An aspartate sits beside a turn between strands of the target, a DUF6265 domain-containing protein from Bacteroidota, where loops from both chains of an antibody Fv meet it.

The target sequence is: MKKIFFLLCTTLILSCTNKTNETKETESTNKSEIKTSENFDWLLGNWKRLNDEAGNETFESWQKINETEYQGVGFTLKNGDTISQEKMQLVKQNNQWNVSVSIPSEPQATVFKLTQIDNHSFICENELNDFPKKIEYWFEGKNLKAKISNSDMEIAFDFEKIK

The starting Fv is: VH: QVQLQQSGPRLVRPSQTLSLTCAISGDSSSSSVIVLSWIRQSPSRGLEWLGRTIVFWSGRNDYAVSVKSRITVNPDTSRNQFTLQLNSVTPEDTALYYCARKGPGLRTRSKEYWGQGTLVTVSS VL: QSALTQPASVSGSPGQSITISCTGTSSDIGGGYSVTWYQQHPDKAPKVLLYYDNKRESGVSSRFSGSKSGNTASLTISGLQAEDQADYHCSSYDSSSTLVFGGGTKLTVL

Predicted starting complex, target first:
């Protein structure tokens, strides 16, 4: 039984924040056509978590490789030492977007299938993973928000853009 | 084994830009996040952290408030080196300048490596 | 922005124990940020002795130990030896993501 606890353990201990306001999806006008955005350029850049534990600095950074691939890195520094690192790939294969998460202690990446895509948000899921089973990203004002969850618990992240 | 070698001028005139280079050898950890820093030392101020660049594909820089308006730290990953530029120097910038490297340190604490230092004199 | 405060000098005789203090503020040491201790011999770059308040770097003698309480960290050197004569520096990150150093302590072994 394989579990991805490293992503969870680092962030779970430090992330006790209230769930913020709901993100409203824009309703269609009197035309009934709904289009799903497959552009994730809103993720691009460098992001810093706002509510880290003292001495911890958590960063996430995303870059665009091509129209079907984005790459991310998430890491935490403690007093200048890298204490955790995750590599992420948001890739379209066989007409399906997935997020693959790799950590150094695991021989294989954990894959989350995107199940919902909107202009400034997405949800990806893996029911075989113990925690998280669901990862959500969305934009609120100038902040990048994330939430990881399963049936029992959830952890919220609040990121601000940095240079 | 990681080694840091510094180069650059040892004498700079007031109002000019101080530019130093730190070359890193023996490093094979291209997939990991590392932290590259500049520190200076003088008899009157002791050790002063000037700034860092956190190296991944895009990087992030943090600078000491005292020099933030005049400093730039630039990584050059293709040449495995990084530079310090300090603009508009005065004699009070005379110091022994060090570069330092920390990381990668997943699972185990990363070792901290320092260059040997470059004594830079700012005078006319 | 805030400097850490160290005594300018400390002296001791061979075999004695000495302690060097490093005092910060609630924005650094007192805010839960960890302390790094460095040893610097003349004409040499600083080398890490202790990290995370009390963890010894590889190859560092157990004669070196560290502690922290409130805003103050302490480096203790037991069984003082002539080779311990050096400058000692402390450092801590602060809440503004900057690294701050103490003023340094010159240890003289008499």
């Amino acid at each position: 039984m394989k579990k991805i606890f490293f992503l969870l353990c680092t962030t779970l201990i430090l992330s006790c924040t209230n769930k913020t306001n709901e993100t409203k999806e824009t309703e269609s006008t009197n035309k009934s056509e709904i289009k799903t955005s497959e552009n994730f350029d809103w993720l691009l850049g460098n992001w810093k978590r706002l509510n880290d534990e003292a001495g911890n600095e958590t960063f996430e950074s995303w870059q665009k490789i091509n129209e079907t691939e984005y790459q991310g890195v998430g890491f935490t520094l403690k007093n200048g030492d890298t204490i955790s690192q995750e590599k992420m790939q948001l890739v379209k294969q066989n007409n399906q977007w997935n997020v693959s998460v790799s950590i150094p202690s695991e021989p294989q990446a954990t894959v989350f299938k995107l199940t919902q895509i909107d202009n400034h948000s997405f949800i990806c899921e893996n029911e075989l993973n113990d925690f998280p089973k669901k990862i959500e990203y969305w934009f609120e004002g100038k902040n990048l928000k994330a939430k990881i969850s399963n049936s029992d618990m959830e952890i919220a992240f609040d990121f601000e853009k940095i240079k | 084994q990681v080694q840091l070698q510094q180069s650059g001028p040892r004498l700079v005139r007031p109002s000019q830009t101080l530019s130093l280079t730190c070359a890193i050898s023996g490093d094979s950890s291209s997939s990991s996040v590392i932290v590259l820093s500049w520190i200076r030392q003088s008899p009157s101020r002791g050790l002063e952290w000037l700034g860092r660049t956190i190296v991944f594909w895009s990087g992030r820089n943090d600078y000491a408030v005292s020099v933030k308006s005049r400093i730039t730290v630039n990584p050059d990953t293709s040449r495995n080196q990084f530079t310090l530029q300090l603009n508009s120097v005065t004699p009070e910038d005379t110091a022994l300048y060090y570069c330092a490297r920390k990381g990668p340190g997943l699972r185990t604490r990363s070792k901290e490596y320092w260059g040997q230092g470059t004594l830079v004199t700012v005078s006319s | 922005q805030s400097a850490l405060t160290q005594p300018a000098s400390v002296s001791g005789s061979p075999g004695q124990s000495i302690t060097i203090s490093c005092t910060g503020t609630s924005s650094d040491i007192g805010g839960g940020y960890s302390v790094t201790w460095y040893q610097q011999h003349p004409d040499k770059a600083p080398k890490v002795l202790l990290y995370y308040d009390n963890k010894r770097e590889s190859g560092v003698s157990s004669r070196f130990s560290g502690s922290k309480s409130g805003n103050t960290a302490s480096l203790t050197i037991s069984g003082l030896q002539a080779e311990d004569q050096a400058d000692y520096h402390c450092s801590s990150y602060d809440s503004s993501s900057t690294l701050v150093f103490g003023g340094g302590t010159k240890l003289t072994v008499l």

Every structure and outcome here comes from a computer prediction, with no laboratory measurement behind it. Residues are numbered sequentially along each chain, not by an antibody scheme. Each variant is made from, and compared with, the best design so far, called the working design.

Heavy-chain R52, in CDR-H2, forms a salt bridge with target E57. Is R52T expected to increase affinity?

No, a large decrease is expected, and the Fv can no longer be placed reliably on the target. Threonine is short and neutral, so the likely cost is the lost charge pairing. Arginine stays.

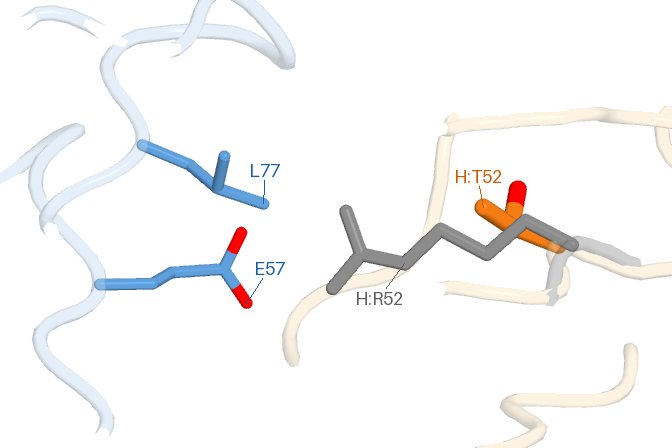
Heavy-chain R52T is overlaid on the earlier pose near target E57 and L77, with the old side chain gray, the new one orange and target residues blue. These views use one predicted model apiece and draw its polar contacts as dashes; the text goes by what most predictions agree on, which may be fewer bonds.

Light-chain Y52, in CDR-L2, rests against target D81 and hydrogen-bonds to it. Does heavy-chain R52G + light-chain Y52W, which also replaces the partner of target E57, improve on the working design?

No, predicted binding declines sharply, leaving no trustworthy pose. Glycine cannot form a salt bridge and tryptophan lacks tyrosine's hydroxyl, so either mutation could contribute.

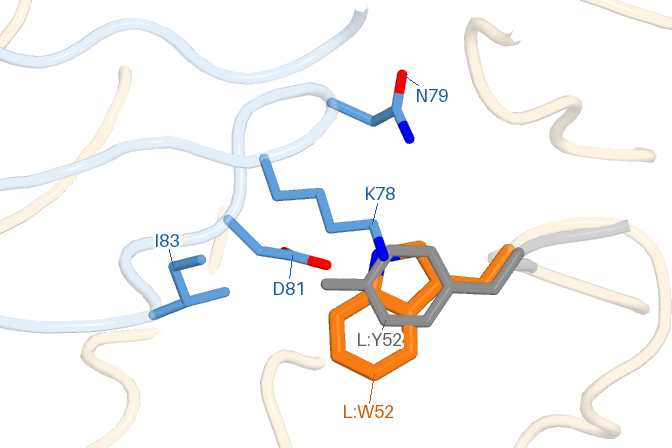
Light-chain Y52W is overlaid on the earlier pose beside target K78, N79, D81 and I83.

Light-chain Y33, in CDR-L1, lies against target A54 and G55. What does Y33K do to affinity?

It lowers predicted affinity greatly, and the binding geometry becomes uncertain. A flat ring probably covers these small loop residues better than a flexible, charged lysine can.

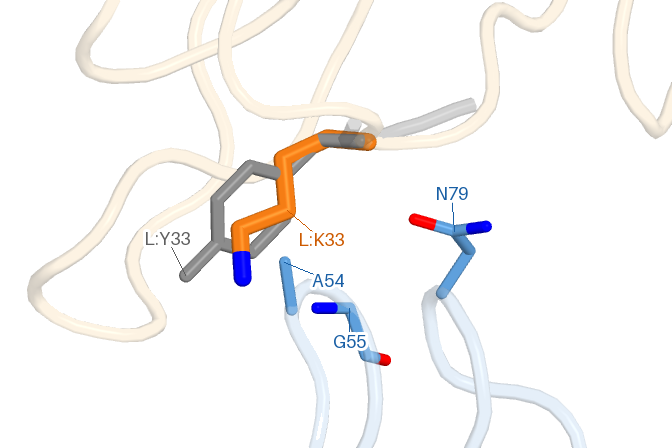
Light-chain Y33K is superimposed on the earlier pose near target A54, G55 and N79.

Heavy-chain S32 only grazes target Q85. Heavy-chain K102, in CDR-H3, hydrogen-bonds to the backbone of target N79, lies along G80 and D81, and forms a salt bridge with D81. With S32H + K102R, is binding tightened or loosened?

Much loosened, by the look of the prediction. There is no dependable structure to inspect, and this pair alone cannot show which mutation is responsible.

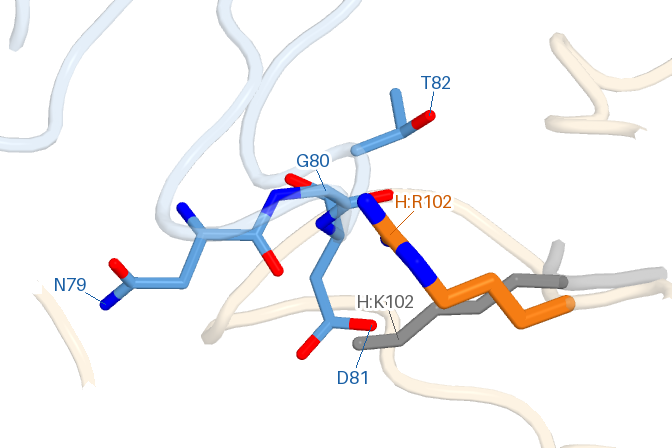
Heavy-chain K102R is overlaid on the earlier pose with target N79, G80, D81 and T82.

Light-chain D28, in CDR-L1, has no lasting contact with the target. Should D28N increase affinity?

No, essentially no change is expected. Asparagine makes no steady contact either, which probably explains the tolerance. Elsewhere, heavy-chain W57 gains contact with target S61, while heavy-chain S58 loses its hydrogen bond to target N46. The working design keeps aspartate.

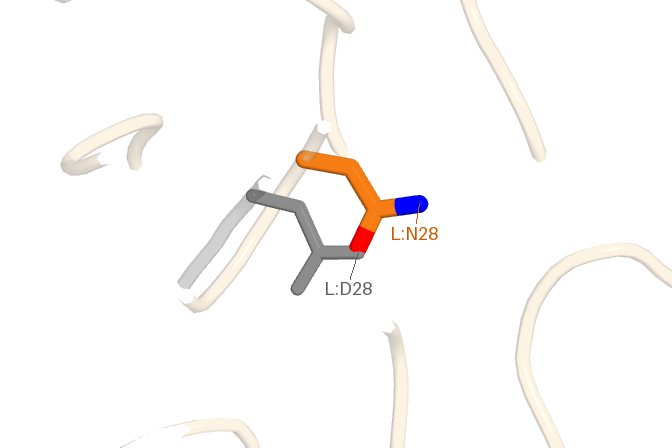
Light-chain D28N is shown with no target residue close enough to draw.

Does heavy-chain K102R by itself, replacing the lysine that meets target N79, G80 and D81, improve binding?

No, computed binding declines steeply, with no reliable pose. This mutation is therefore enough to do harm without heavy-chain S32H. Arginine preserves the positive charge, so the turn seems to need the size or hydrogen-bonding geometry of lysine's compact tip.

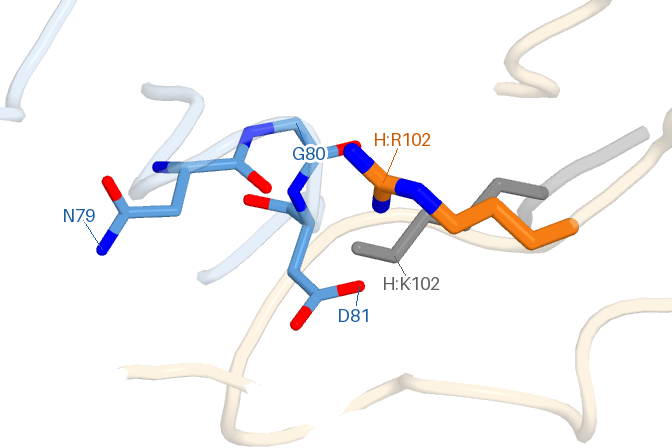
Heavy-chain K102R is superimposed on the earlier pose beside target N79, G80 and D81.

What does heavy-chain R52Y, putting a ring in place of the arginine paired with target E57, do to affinity?

It lowers modelled affinity by a wide margin, and the new contacts cannot be assigned. Tyrosine offers bulk and a hydroxyl yet fares as threonine does, which points to the missing positive charge.

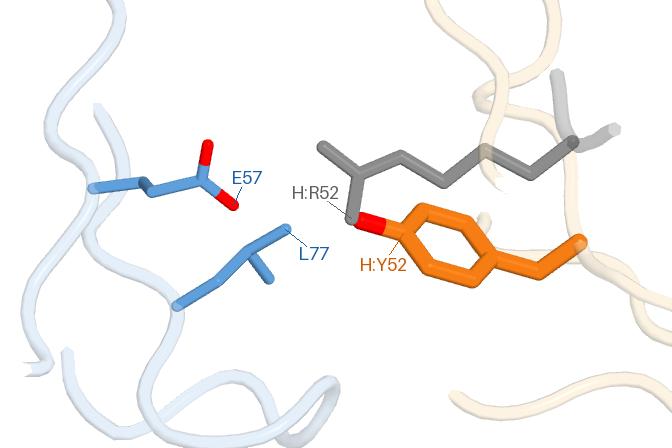
Heavy-chain R52Y appears with target E57 and L77.

Heavy-chain F56 sits on target S61, V73 and F75. Does heavy-chain R52K + F56M, which also offers target E57 a lysine, bind more tightly than the working design?

No, predicted binding is weaker and the pose is unsettled, although the drop is smaller than with the other heavy-chain R52 replacements. Keeping the charge may soften the loss. Lysine's shorter reach, the missing aromatic ring, or both could explain the remainder.

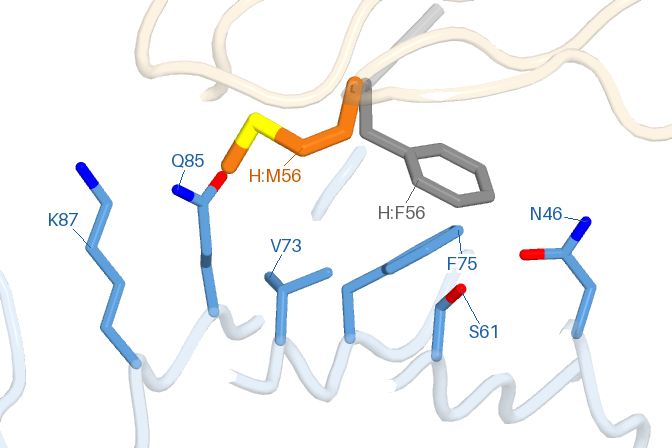
Heavy-chain F56M is shown among target residues including S61, V73 and F75.

Heavy-chain W57 covers target Q63, Q71 and G72. Does W57D tighten or loosen binding?

It plainly loosens it, according to the prediction, and no convincing pose emerges. A small, charged aspartate probably cannot replace the broad surface that tryptophan lays across these strands. The starting Fv remains the working design.

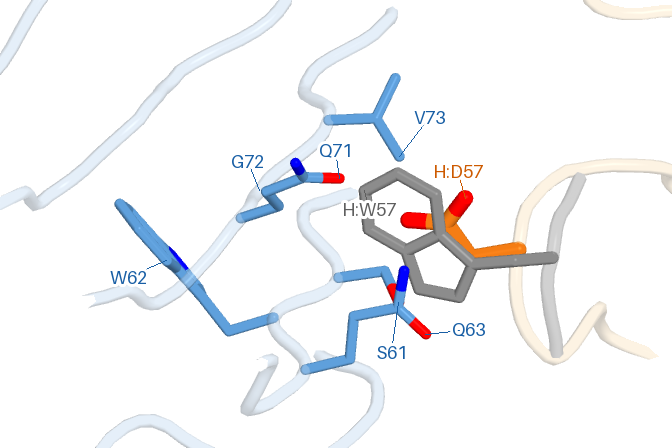
Heavy-chain W57D is shown among target residues including Q63, Q71 and G72.

In CDR-H3, heavy-chain R107 brushes target S105, and heavy-chain R109 brushes target D81. Is R107Q + R109Y expected to increase affinity?

Yes, a large increase is expected, and this becomes the working design. The glutamine has no steady contact and the tyrosine only skims target D81, so their own contacts do not explain the gain.

Around them, the backbones of heavy-chain G105 and S110 gain hydrogen bonds to target D81, and light-chain T36 gains one to target N79. Heavy-chain K102 loses its salt bridge and its bond to the target backbone, and heavy-chain S58 loses its bond to target S61. Removing the arginines may let the loop settle differently, but neither mutation can be credited alone.

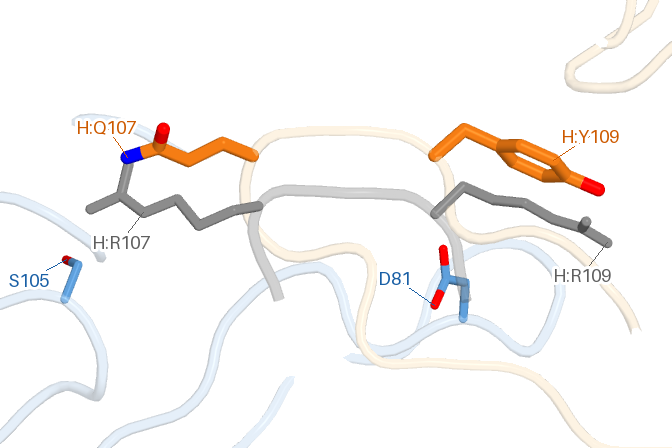
Heavy-chain R107Q + R109Y appears with target D81 and S105.

Heavy-chain R60 leans on target F59 and I162, while heavy-chain Y109 lies at the edge of target D81. Does R60I + Y109R improve on the working design?

Yes, predicted binding improves, and both mutations carry forward. Isoleucine keeps the contacts with target F59 and I162 and adds N46. Heavy-chain K102 regains its salt bridge and its bond to the target backbone, though it packs less against target D81. Target T82 loses heavy-chain V33 and gains heavy-chain L106 as a neighbour.

A nonpolar side chain plausibly suits the hydrophobic patch, but its effect is not separated from the return of heavy-chain R109. Tyrosine at that position is evidently dispensable in this combination.

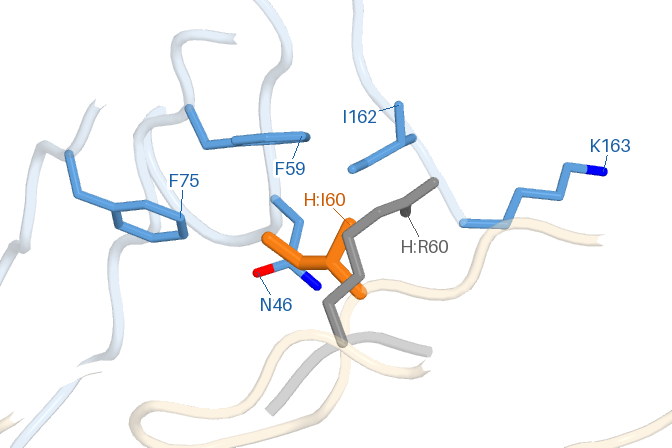
Heavy-chain R60I is shown with target N46, F59, F75, I162 and K163.

Heavy-chain G59 scarcely reaches target N46. What does G59V do to affinity?

It raises predicted affinity and joins the working design. Valine also only grazes target N46, so direct packing offers little explanation. Hydrogen bonds appear from heavy-chain S58 to target N46, heavy-chain S110 to target D81, and light-chain Y52 to the backbone of target K78. Those from heavy-chain S31 to target Q85 and light-chain S34 to target N79 disappear. Replacing flexible glycine may steady CDR-H2.

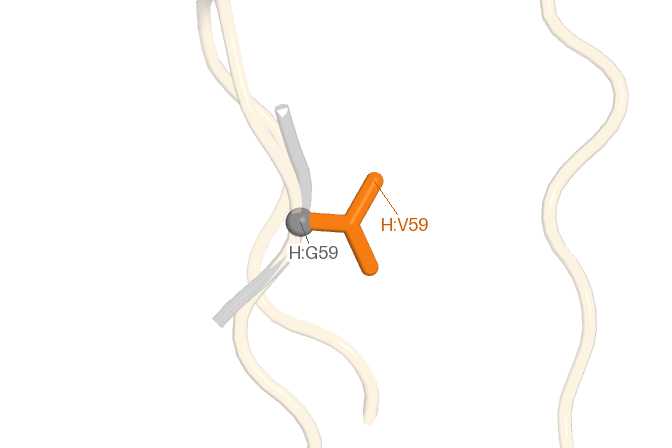
Heavy-chain G59V is shown with no target residue near enough to include.

Heavy-chain V35 now lightly touches target L77 and G80, and heavy-chain F56 still covers target S61, V73 and F75. Does V35I + F56A bind more tightly?

No, modelled binding is far weaker, and neither mutation is kept. Isoleucine packs against target L77 and G80, while alanine still meets V73 and F75 but loses S61. Among other shifts, heavy-chain I54 leaves target L77 and heavy-chain W57 loses a hydrogen bond to target S61. The missing ring is a plausible cause, consistent with the F56M variant, though neither tests that position alone.

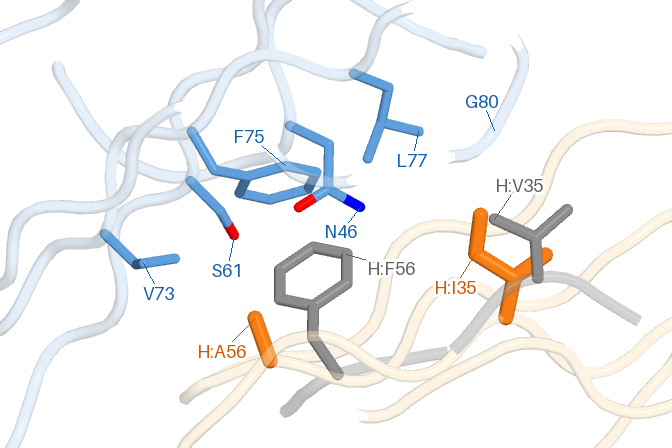
Heavy-chain V35I + F56A appears with target N46, S61, V73, F75, L77 and G80.

Light-chain D28 still lacks a steady target contact. With D28N in this working design, is binding tightened or loosened?

Seemingly neither, as computed. Asparagine again finds no lasting partner, and the mutation is left out.

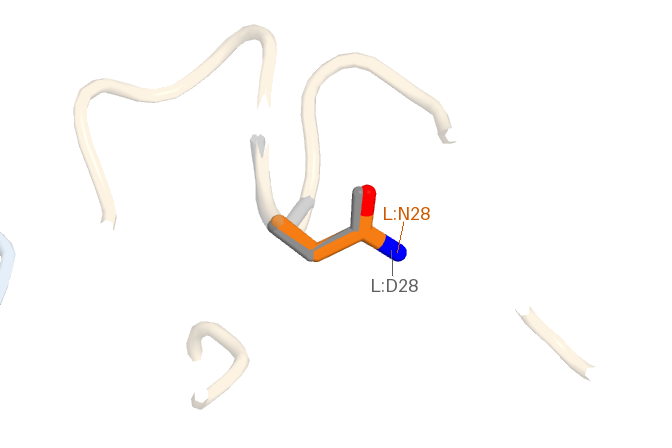
Light-chain D28N appears without any target residue in drawing range.

The best design overall carries heavy-chain G59V + R60I + R107Q. It has a confidently modelled interface and is predicted to bind far better than the start.

Its sequence is: VH: QVQLQQSGPRLVRPSQTLSLTCAISGDSSSSSVIVLSWIRQSPSRGLEWLGRTIVFWSVINDYAVSVKSRITVNPDTSRNQFTLQLNSVTPEDTALYYCARKGPGLQTRSKEYWGQGTLVTVSS VL: QSALTQPASVSGSPGQSITISCTGTSSDIGGGYSVTWYQQHPDKAPKVLLYYDNKRESGVSSRFSGSKSGNTASLTISGLQAEDQADYHCSSYDSSSTLVFGGGTKLTVL

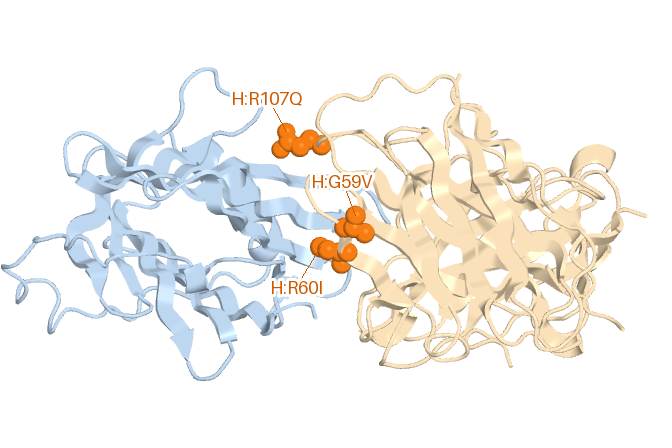
The final complex shows the target in pale blue, the binder in pale orange and side chains that differ from the start as orange spheres.

What does this target want from a binder?

The predictions favor specific partners for its acidic residues: arginine at heavy-chain 52 for target E57, and lysine at heavy-chain 102 for target D81 and the adjoining turn. Heavy-chain S110 and light-chain Y52 add hydrogen bonds to that aspartate. Broad rings are favored at heavy-chain 57, light-chain 33 and probably heavy-chain 56, with heavy-chain I54 and I60 covering the hydrophobic surface around target F59.

At the margins, the predictions favor valine over glycine at heavy-chain 59. The best design also keeps heavy-chain Q107, whose backbone there hydrogen-bonds to that of target T82. The changes to avoid are removing the charge that faces target E57, trading interface rings for small or charged side chains, and treating lysine and arginine as interchangeable.